Biochemist: The target is a DUF4905 domain-containing protein from Bacillus: MISKIATEKVIDFPKQDLIYFNVGRDEKIYMVFLIDDQLILQVVKDHSIIMNKSLNELDSDSYIYLIQEINDDTIVIVFEQDYICKINFLDLKENNMVEMCSFLLSVNTFHLDENGLLWIGISEEGIFDELNPKGKGMYCINLLVGEMLFEEEFKGIMYECSSIQTLESELYTSYEEEQTIVISTFSYDLNLQSCQKKKMYHLDKKEYRYCDQLYVSESQILLFDNMENKQYAFRIVDDETFRMKLFLDGIDPSQCDPTYKVVGKYLYILVEDKLYRSKLM

The starting minibinder is: MSFDELSNEESRKILKRMLKELVDEVEESGEGIDELEELVEAVEEFLEGERGSRRRRRVFRILRRLRRSPNEEIAEAARELLRAVLFFRPD

Predicted structure:
């Protein structure tokens, strides 16, 4: 099956050593460059640089998991430095960075939802770590108050969480189970601190060995692979699953090495120093 | 495998041996051959310095991909190297 997806150019990145990018509120483009052994955060809105800041608290070999606005005055930065994962707040009014917490548990991915909940997907190595005695495949922190949520949920065989998305009070996550890649959907309740699994979808590991970008809408679930089969996507509609060959107008994934990132209703597509996007339905 | 009583140099030698074993499995089977150049480069860069989280994550990405190989020998070798990389903590 072939799906034609219209694309539009978003921006040309500066020709610098790009370490990380994300798209935030109001389509702000967050970029981190390694320049002269320093990590420099540059933020662009409407083709104008609105922030250009050295991340002095991070060493040049830090790994950035997430940079995203919590509100107009605060950016969360999740990174790993000296093998310690850290969740810090960058206060834009005081121009300082404050550590909220740090931990040694091996993790894979982070998702900050619109309600200030930070969802943390645990790696296979983290599942079996003595620092995770409940064997949880996912953790959740309310960043607004610094509180751990759903402490008794997500126990079991949720190995190697690879993607997380939310839609209203529903949680979607992909992880590994023996011979399959699994997508599980949950409905959660903050007041009851409960999380109810609704559905599971199984993908054959032989066809889709790693799907790390997840898009969710009322009509469909889409998965994209940044690791191997970038020319294909996986689609779930009406509880049935389909493999689609991606036809991105003006971009041939078999001829270039794109990086995909799902943000809101868009698939962002990075090819070298050029960022494109396609609206997803 | 424990690195607690080993020098950094001894630990690096063990990791290089594990890398060679994984490379040999990939070359013998032909599965994952396209990843070999990047894997070797990433592991060598990871081993050359002090603790580097970004360099370690690059190694993790490649090894997690190989760990999902349908070839069980490659998958197990990748899993073992990934655990060794996770526990390697040079001074």
């Amino acid at each position: 099956m072939i799906s034609k997806i219209a694309t539009e150019k978003v921006i040309d990145f500066p020709k610098q050593d790009l370490i990380y990018f994300n798209v935030g509120r109001d389509e702000k483009i967050y970029m981190v460059f390694l320049i002269d052994d320093q990590l420099i955060l540059q933020v662009v809105k409407d083709h104008s640089i609105i922030m250009n800041k050295s991340l002095n608290e991070l060493d040049s070999d830090s790994y950035i998991y997430l940079i995203q606005e919590i509100n107009d005055d605060t950016i969360v930065i999740v990174f790993e430095q000296d093998y310690i994962c850290k969740i810090n707040f960058l206060d834009l009014k005081e121009n300082n960075m404050v550590e909220m917490c740090s931990f040694l548990l091996s993790v894979n991915t982070f998702h900050l939802d619109e309600n200030g909940l930070l969802w943390i997907g645990i790696s296979e190595e983290g599942i079996f770590d003595e620092l995770n005695p409940k064997g949880k495949g996912m953790y959740c922190i309310n960043l607004l108050v610094g509180e751990m949520l759903f402490e008794e949920e997500f126990k079991g065989i949720m190995y190697e969480c690879s993607s997380i998305q939310t839609l209203e009070s529903e949680l979607y996550t992909s992880y590994e189970e023996e011979q399959t890649i699994v997508i599980s959907t949950f409905s959660y309740d903050l007041n009851l601190q409960s999380c109810q699994k609704k559905k599971m979808y199984h993908l054959d590991k032989k066809e889709y060995r790693y799907c790390d970008q997840l898009y969710v809408s009322e009509s469909q679930i889409l998965l994209f692979d940044n690791m191997e089969n970038k020319q294909y996507a996986f689609r779930i509609v009406d509880d049935e699953t389909f493999r689609m060959k991606l036809f991105l107008d003006g971009i041939d994934p078999s001829q270039c090495d794109p990086t995909y990132k799902v943000v809101g209703k868009y698939l962002y597509i990075l090819v070298e120093d050029k960022l494109y996007r396609s609206k997803l339905m | 495998m424990s690195f607690d009583e080993l020098s950094n140099e001894e630990s690096r030698k063990i990791l290089k041996r594990m890398l060679k074993e994984l490379v040999d499995e990939v070359e013998e089977s032909g599965e994952g051959i396209d990843e070999l150049e990047e894997l070797v480069e990433a592991v060598e860069e990871f081993l050359e310095g002090e603790r580097g989280s970004r360099r370690r994550r690059r190694v993790f990405r490649i090894l997690r991909r190989l760990r999902r190989s349908p070839n069980e020998e490659i998958a197990e070798a990748a899993r073992e190297l990934l655990r060794a990389v996770l526990f390697f903590r040079p001074d």

Structural biologist: Every structure and binding effect here comes from computation rather than measurement.

Biochemist: Is the binder mutant S69A predicted to bind less or more avidly than the working design, our starting sequence?

Structural biologist: Far less avidly. This loop serine only grazes the target's R209, yet alanine leaves no reliable pose. The contacts don't explain why.

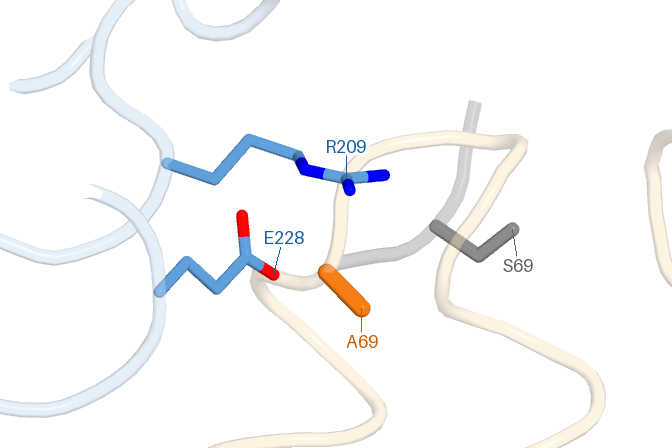
S69A laid onto the earlier pose near target R209 and E228, with the old side chain gray, the new orange and target residues blue. The close-ups each come from a single predicted structure, whose polar contacts are dashed; the text goes by what most predictions agree on, which may be fewer bonds.

Biochemist: Does R54M weaken the predicted interaction?

Structural biologist: Yes, severely. In helix 3, R54 lies against target I19 and Y63, pairs with D61 and hydrogen-bonds to the S60 and S62 backbone. Methionine gives no dependable pose, probably because it offers length without the polar tip.

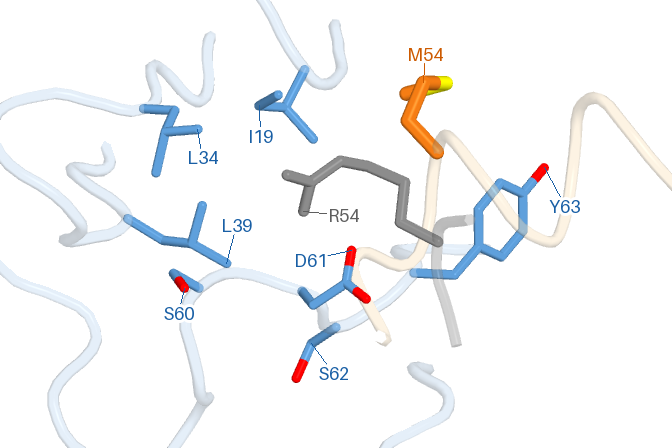
R54M laid onto the earlier pose, near target I19, S60, D61, S62 and Y63.

Biochemist: Would R67T hurt the binder's grip?

Structural biologist: Yes, badly, in the model. From helix 3, R67 forms salt bridges with target E124, E125 and E160. Threonine holds no lasting contact, presumably being too short and uncharged for this acidic cluster.

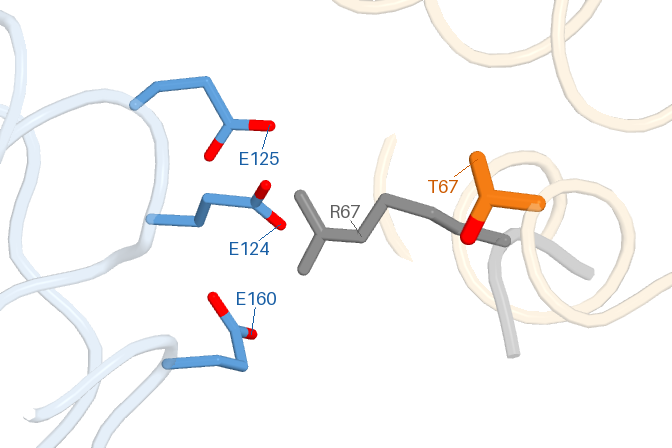
R67T with target E124, E125 and E160.

Biochemist: True or false: S53M strengthens binding.

Structural biologist: False; predicted binding gets weaker. S53, in helix 3, hydrogen-bonds with target E80 and the backbone of D61, D82 and Y83. Methionine merely rests against S62, E80 and Y83, suggesting that bulk cannot replace those bonds.

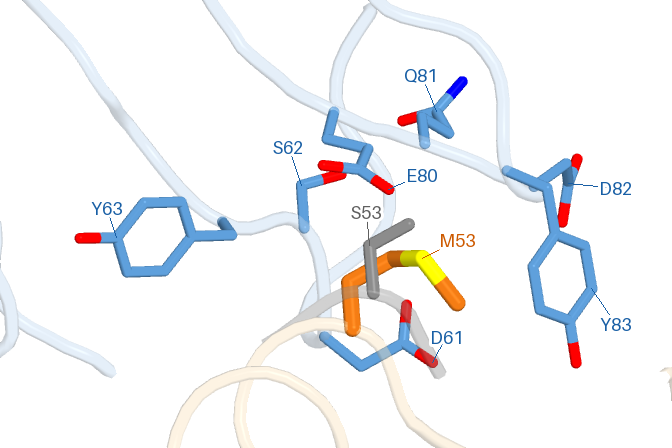
S53M with target D61, S62, E80, D82 and Y83.

Biochemist: Should R55Y bind less or more avidly?

Structural biologist: Much less avidly, by prediction. R55, also in helix 3, forms a salt bridge with target D61. With tyrosine the binder finds no convincing pose, perhaps for want of that positive charge.

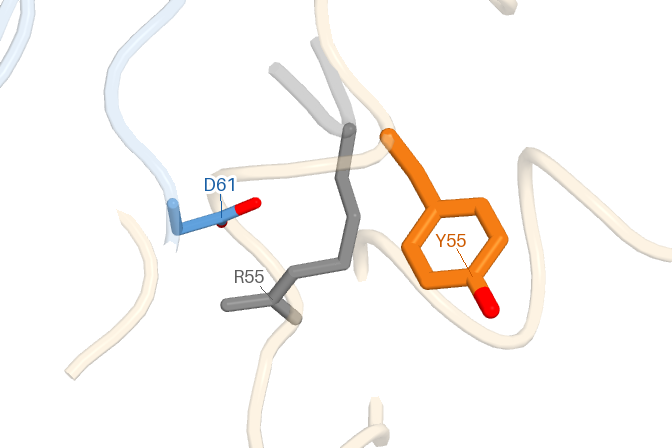
R55Y laid onto the earlier pose, beside target D61.

Biochemist: Does R55E weaken the interaction?

Structural biologist: Yes, the predicted loss is large. Glutamate gives up the bridge to target D61 and makes no stable contact instead. Like tyrosine it lacks positive charge, and it may also repel the aspartate.

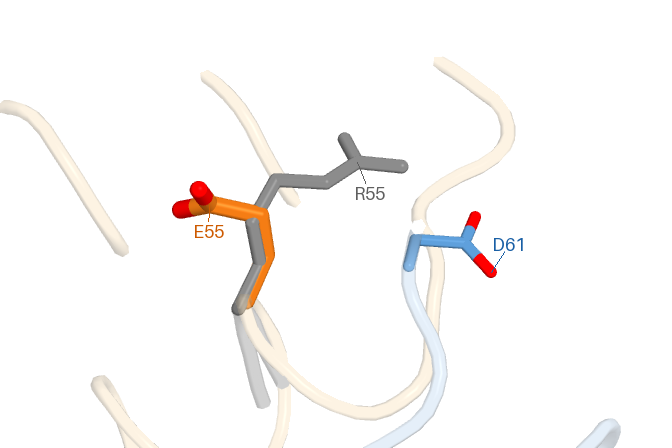
R55E beside target D61.

Biochemist: Would R51G hurt the grip?

Structural biologist: Yes, the modelled grip weakens sharply. This loop arginine leans on target D82 and Y83, whereas glycine just brushes D61. Binder S53 also loses its hydrogen bonds to target E80 and Y83, so R51 may steady its neighbours.

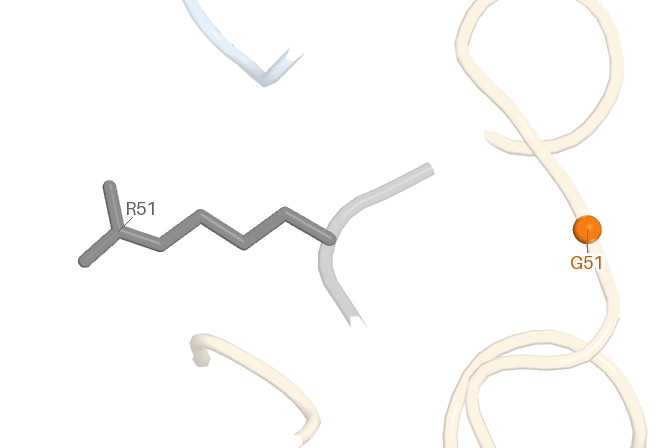
R51G with the old binder laid onto the new pose and no target residue near enough to draw.

Biochemist: True or false: L86W strengthens binding.

Structural biologist: True, predicted binding improves. In helix 4, leucine touches only target E125. Tryptophan keeps that contact and spreads across L104, L105 and S106, so its broad ring probably buries greasy surface that leucine misses. L86W joins the working design.

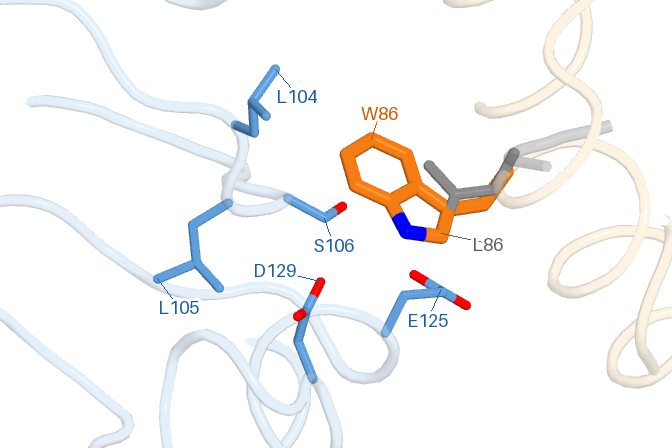
L86W with target L104, L105, S106 and E125.

Biochemist: Does R57H/R64K bind less or more avidly than this working design?

Structural biologist: More avidly, the model says. Both swaps are in helix 3. H57 retains arginine's packing against target Y63 and Y65 and its hydrogen bond to Y65, while trading a bond to the V107 backbone for one to E80. K64 keeps the salt bridge to target E160 and adds a hydrogen bond to N108. Either could be responsible, and both are carried forward.

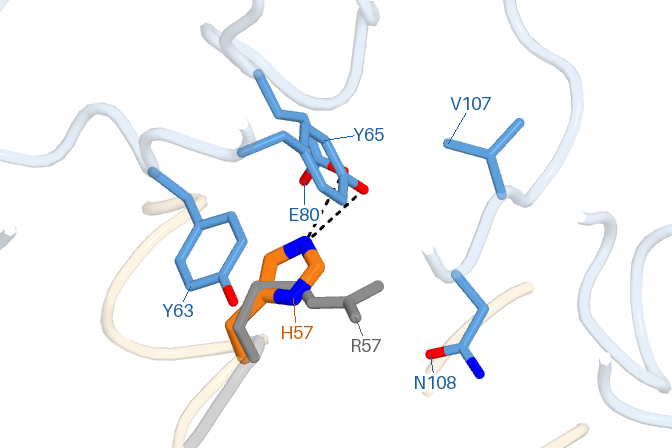
R57H with target Y63, Y65, E80, V107 and N108.

Biochemist: Does S53V weaken the interaction?

Structural biologist: Yes, predicted binding drops. Valine keeps a backbone bond to target D61 but loses the hydrogen bonds to E80, D82 and Y83, and binder R51 leaves D82 and Y83. As with methionine, the missing hydroxyl is a likely cause.

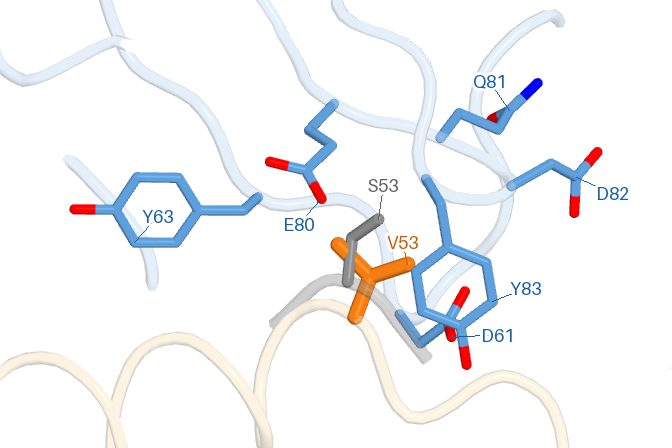
S53V with target D61, E80, D82 and Y83.

Biochemist: Would R65P hurt the grip?

Structural biologist: No, binding is expected to hold steady. R65, in helix 3, contacts target Y210 and M227; proline touches M227 and E228, while binder K64 settles against Y210. Proline usually strains a helix, yet seems tolerated here. With no gain, R65 stays.

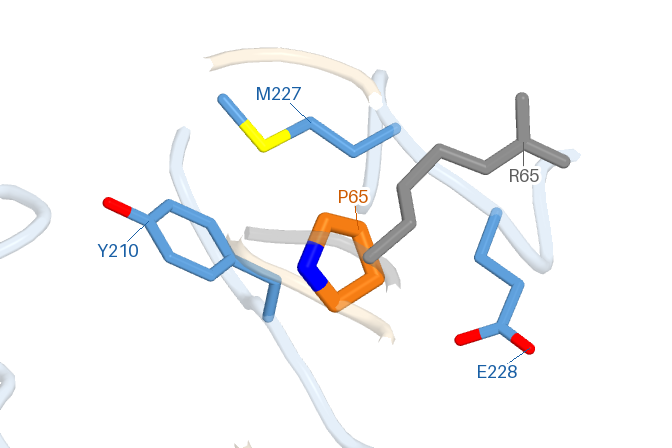
R65P with target Y210, M227 and E228.

Biochemist: True or false: R67K strengthens binding.

Structural biologist: False; predicted binding is essentially unchanged. Lysine loses the bridge to target E125 but keeps those to E124 and E160. Set beside threonine, this suggests that a long, positive side chain is what matters. We keep R67.

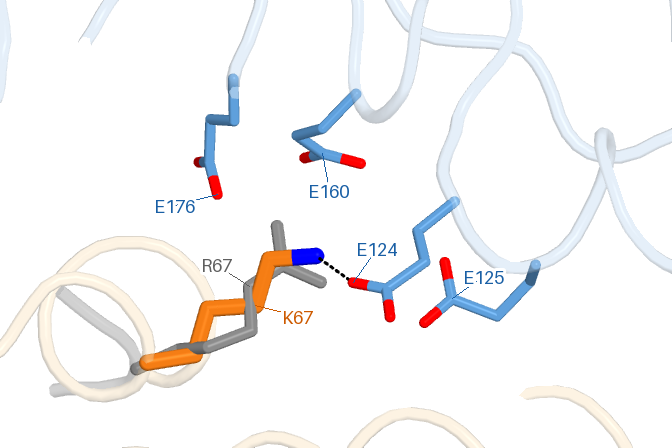
R67K with target E124, E125 and E160.

Biochemist: Is S53V/R67K expected to bind less or more avidly?

Structural biologist: Less avidly. K67 again pairs with target E124 and E160, while V53 touches E80 and Y83 without serine's hydrogen bonds. The single mutants point to valine as the cause.

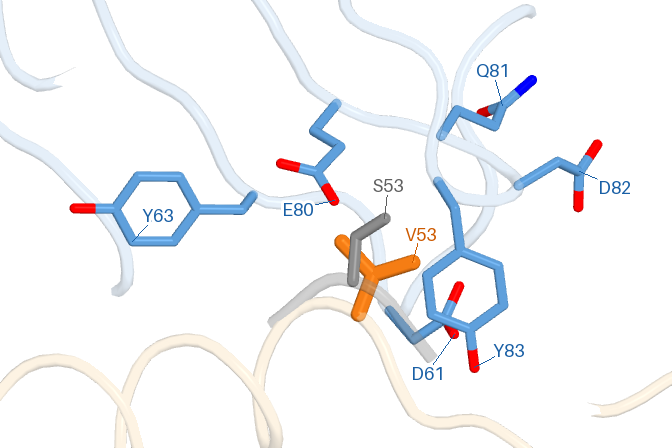
S53V in the double mutant, with target D61, E80, D82 and Y83.

Biochemist: Does P70L weaken the interaction?

Structural biologist: No, the computed interaction is about the same. This loop proline skims target R209, whereas leucine lies against K205, K206 and R209. Such flexible, charged side chains may offer a greasy residue little reward. P70 remains.

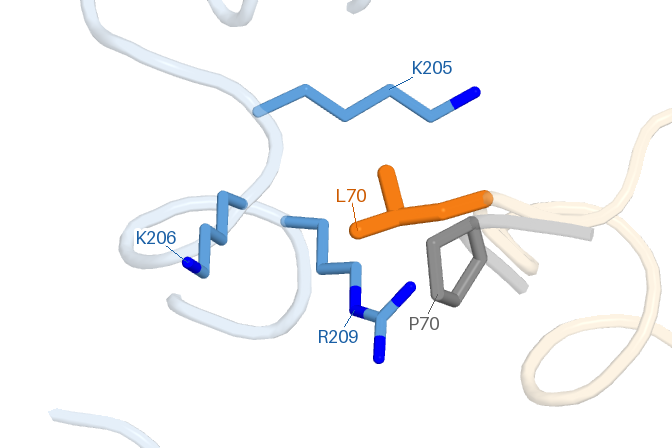
P70L with target K205, K206 and R209.

Biochemist: Would R83G hurt the grip?

Structural biologist: Yes, it is predicted to weaken binding. In the working design, binder R83 bridges from helix 4 to target E124; glycine hardly reaches E125. Losing the charge pair probably matters, and glycine may also loosen the helix.

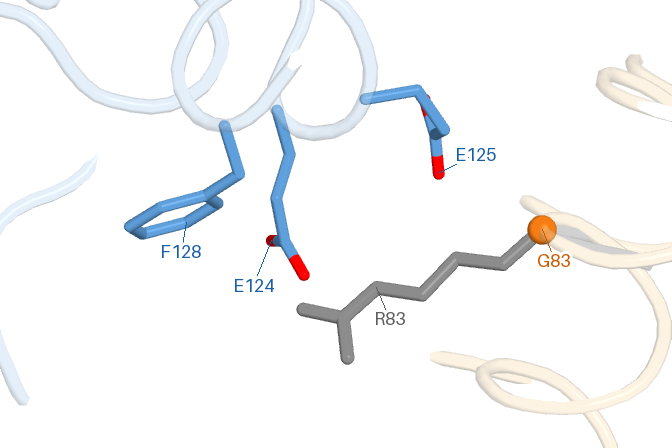
R83G with target E124, E125 and F128.

Biochemist: True or false: D4R/S53V strengthens binding.

Structural biologist: False; modelled binding gets weaker. Binder D4, in a loop, has no persistent contact, and arginine there gains a salt bridge to target E130. But V53 again forfeits the hydrogen bonds to target E80, D82 and Y83. D4R doesn't rescue valine, and its effect alone is unknown.

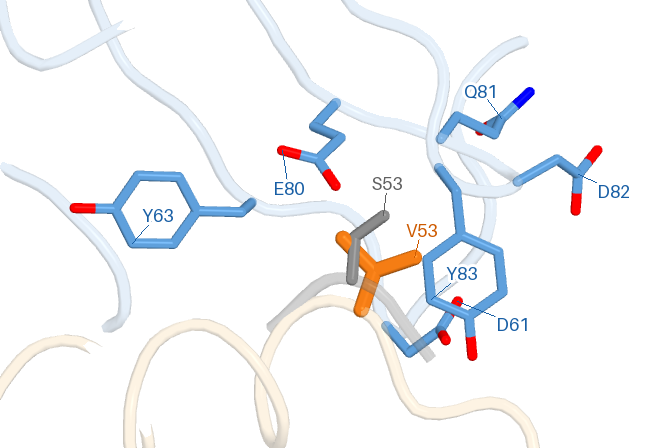
S53V in the D4R/S53V mutant, with target D61, E80, D82 and Y83.

Biochemist: Should R54Q/R56L bind less or more avidly?

Structural biologist: Far less avidly, by prediction. Q54 keeps the hydrogen bonds to the target's S60–S62 backbone but loses contact with Y63. L56, in the same helix, still touches target Y83 but cannot form arginine's salt bridge with E80. Removing positive charge beside acidic residues is a plausible cause, though the swaps' shares can't be separated.

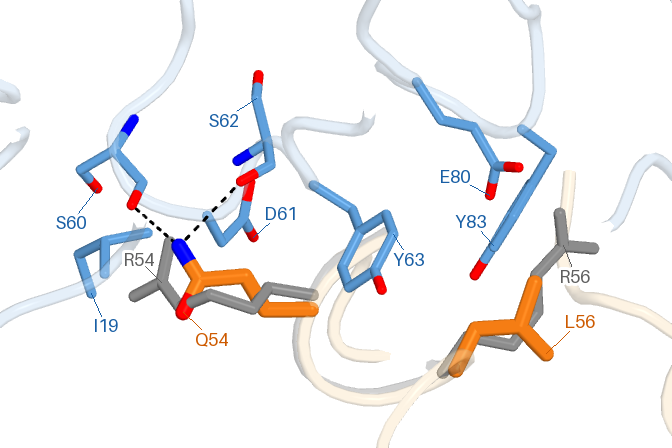
R54Q/R56L with target I19, S60, D61, S62, Y63, E80 and Y83.

Biochemist: Which design comes out best overall?

Structural biologist: R57H/R64K/L86W, which has a confidently modelled interface and is predicted to bind better than the start: MSFDELSNEESRKILKRMLKELVDEVEESGEGIDELEELVEAVEEFLEGERGSRRRHRVFRILKRLRRSPNEEIAEAARELLRAVWFFRPD

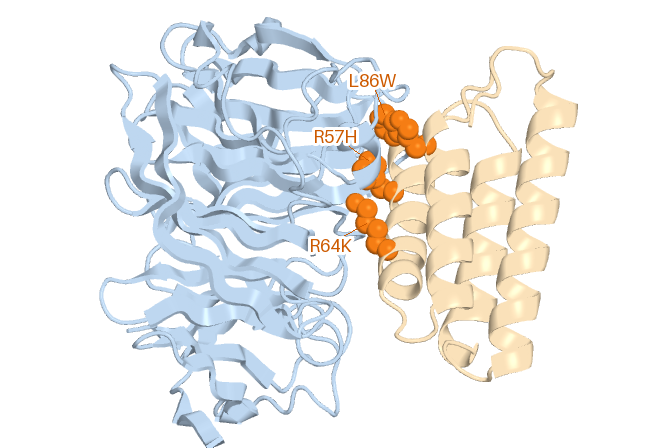
The final complex, with the target pale blue, the binder pale orange and side chains changed from the start as orange spheres.

Biochemist: So what does this target want from a binder?

Structural biologist: The predictions favor positive charge along helices 3 and 4, facing the target's acidic patches. Around target D61, E80 and Y83, that means arginines at binder positions 54 and 55, in the loop at 51, and probably at 56, with a small, hydrogen-bonding serine at 53. The target's E124, E125 and E160 call for arginine or lysine at binder position 67, supported by R83.

They also favor tryptophan at 86, over target L104–S106, and the binder's H57 and K64 as a pair. Positions 65 and 70 tolerate the swaps tried, without benefit. Avoid hydrophobic replacements at 53, stripping charge from those key arginines, and alanine at 69, whose predicted cost remains unexplained.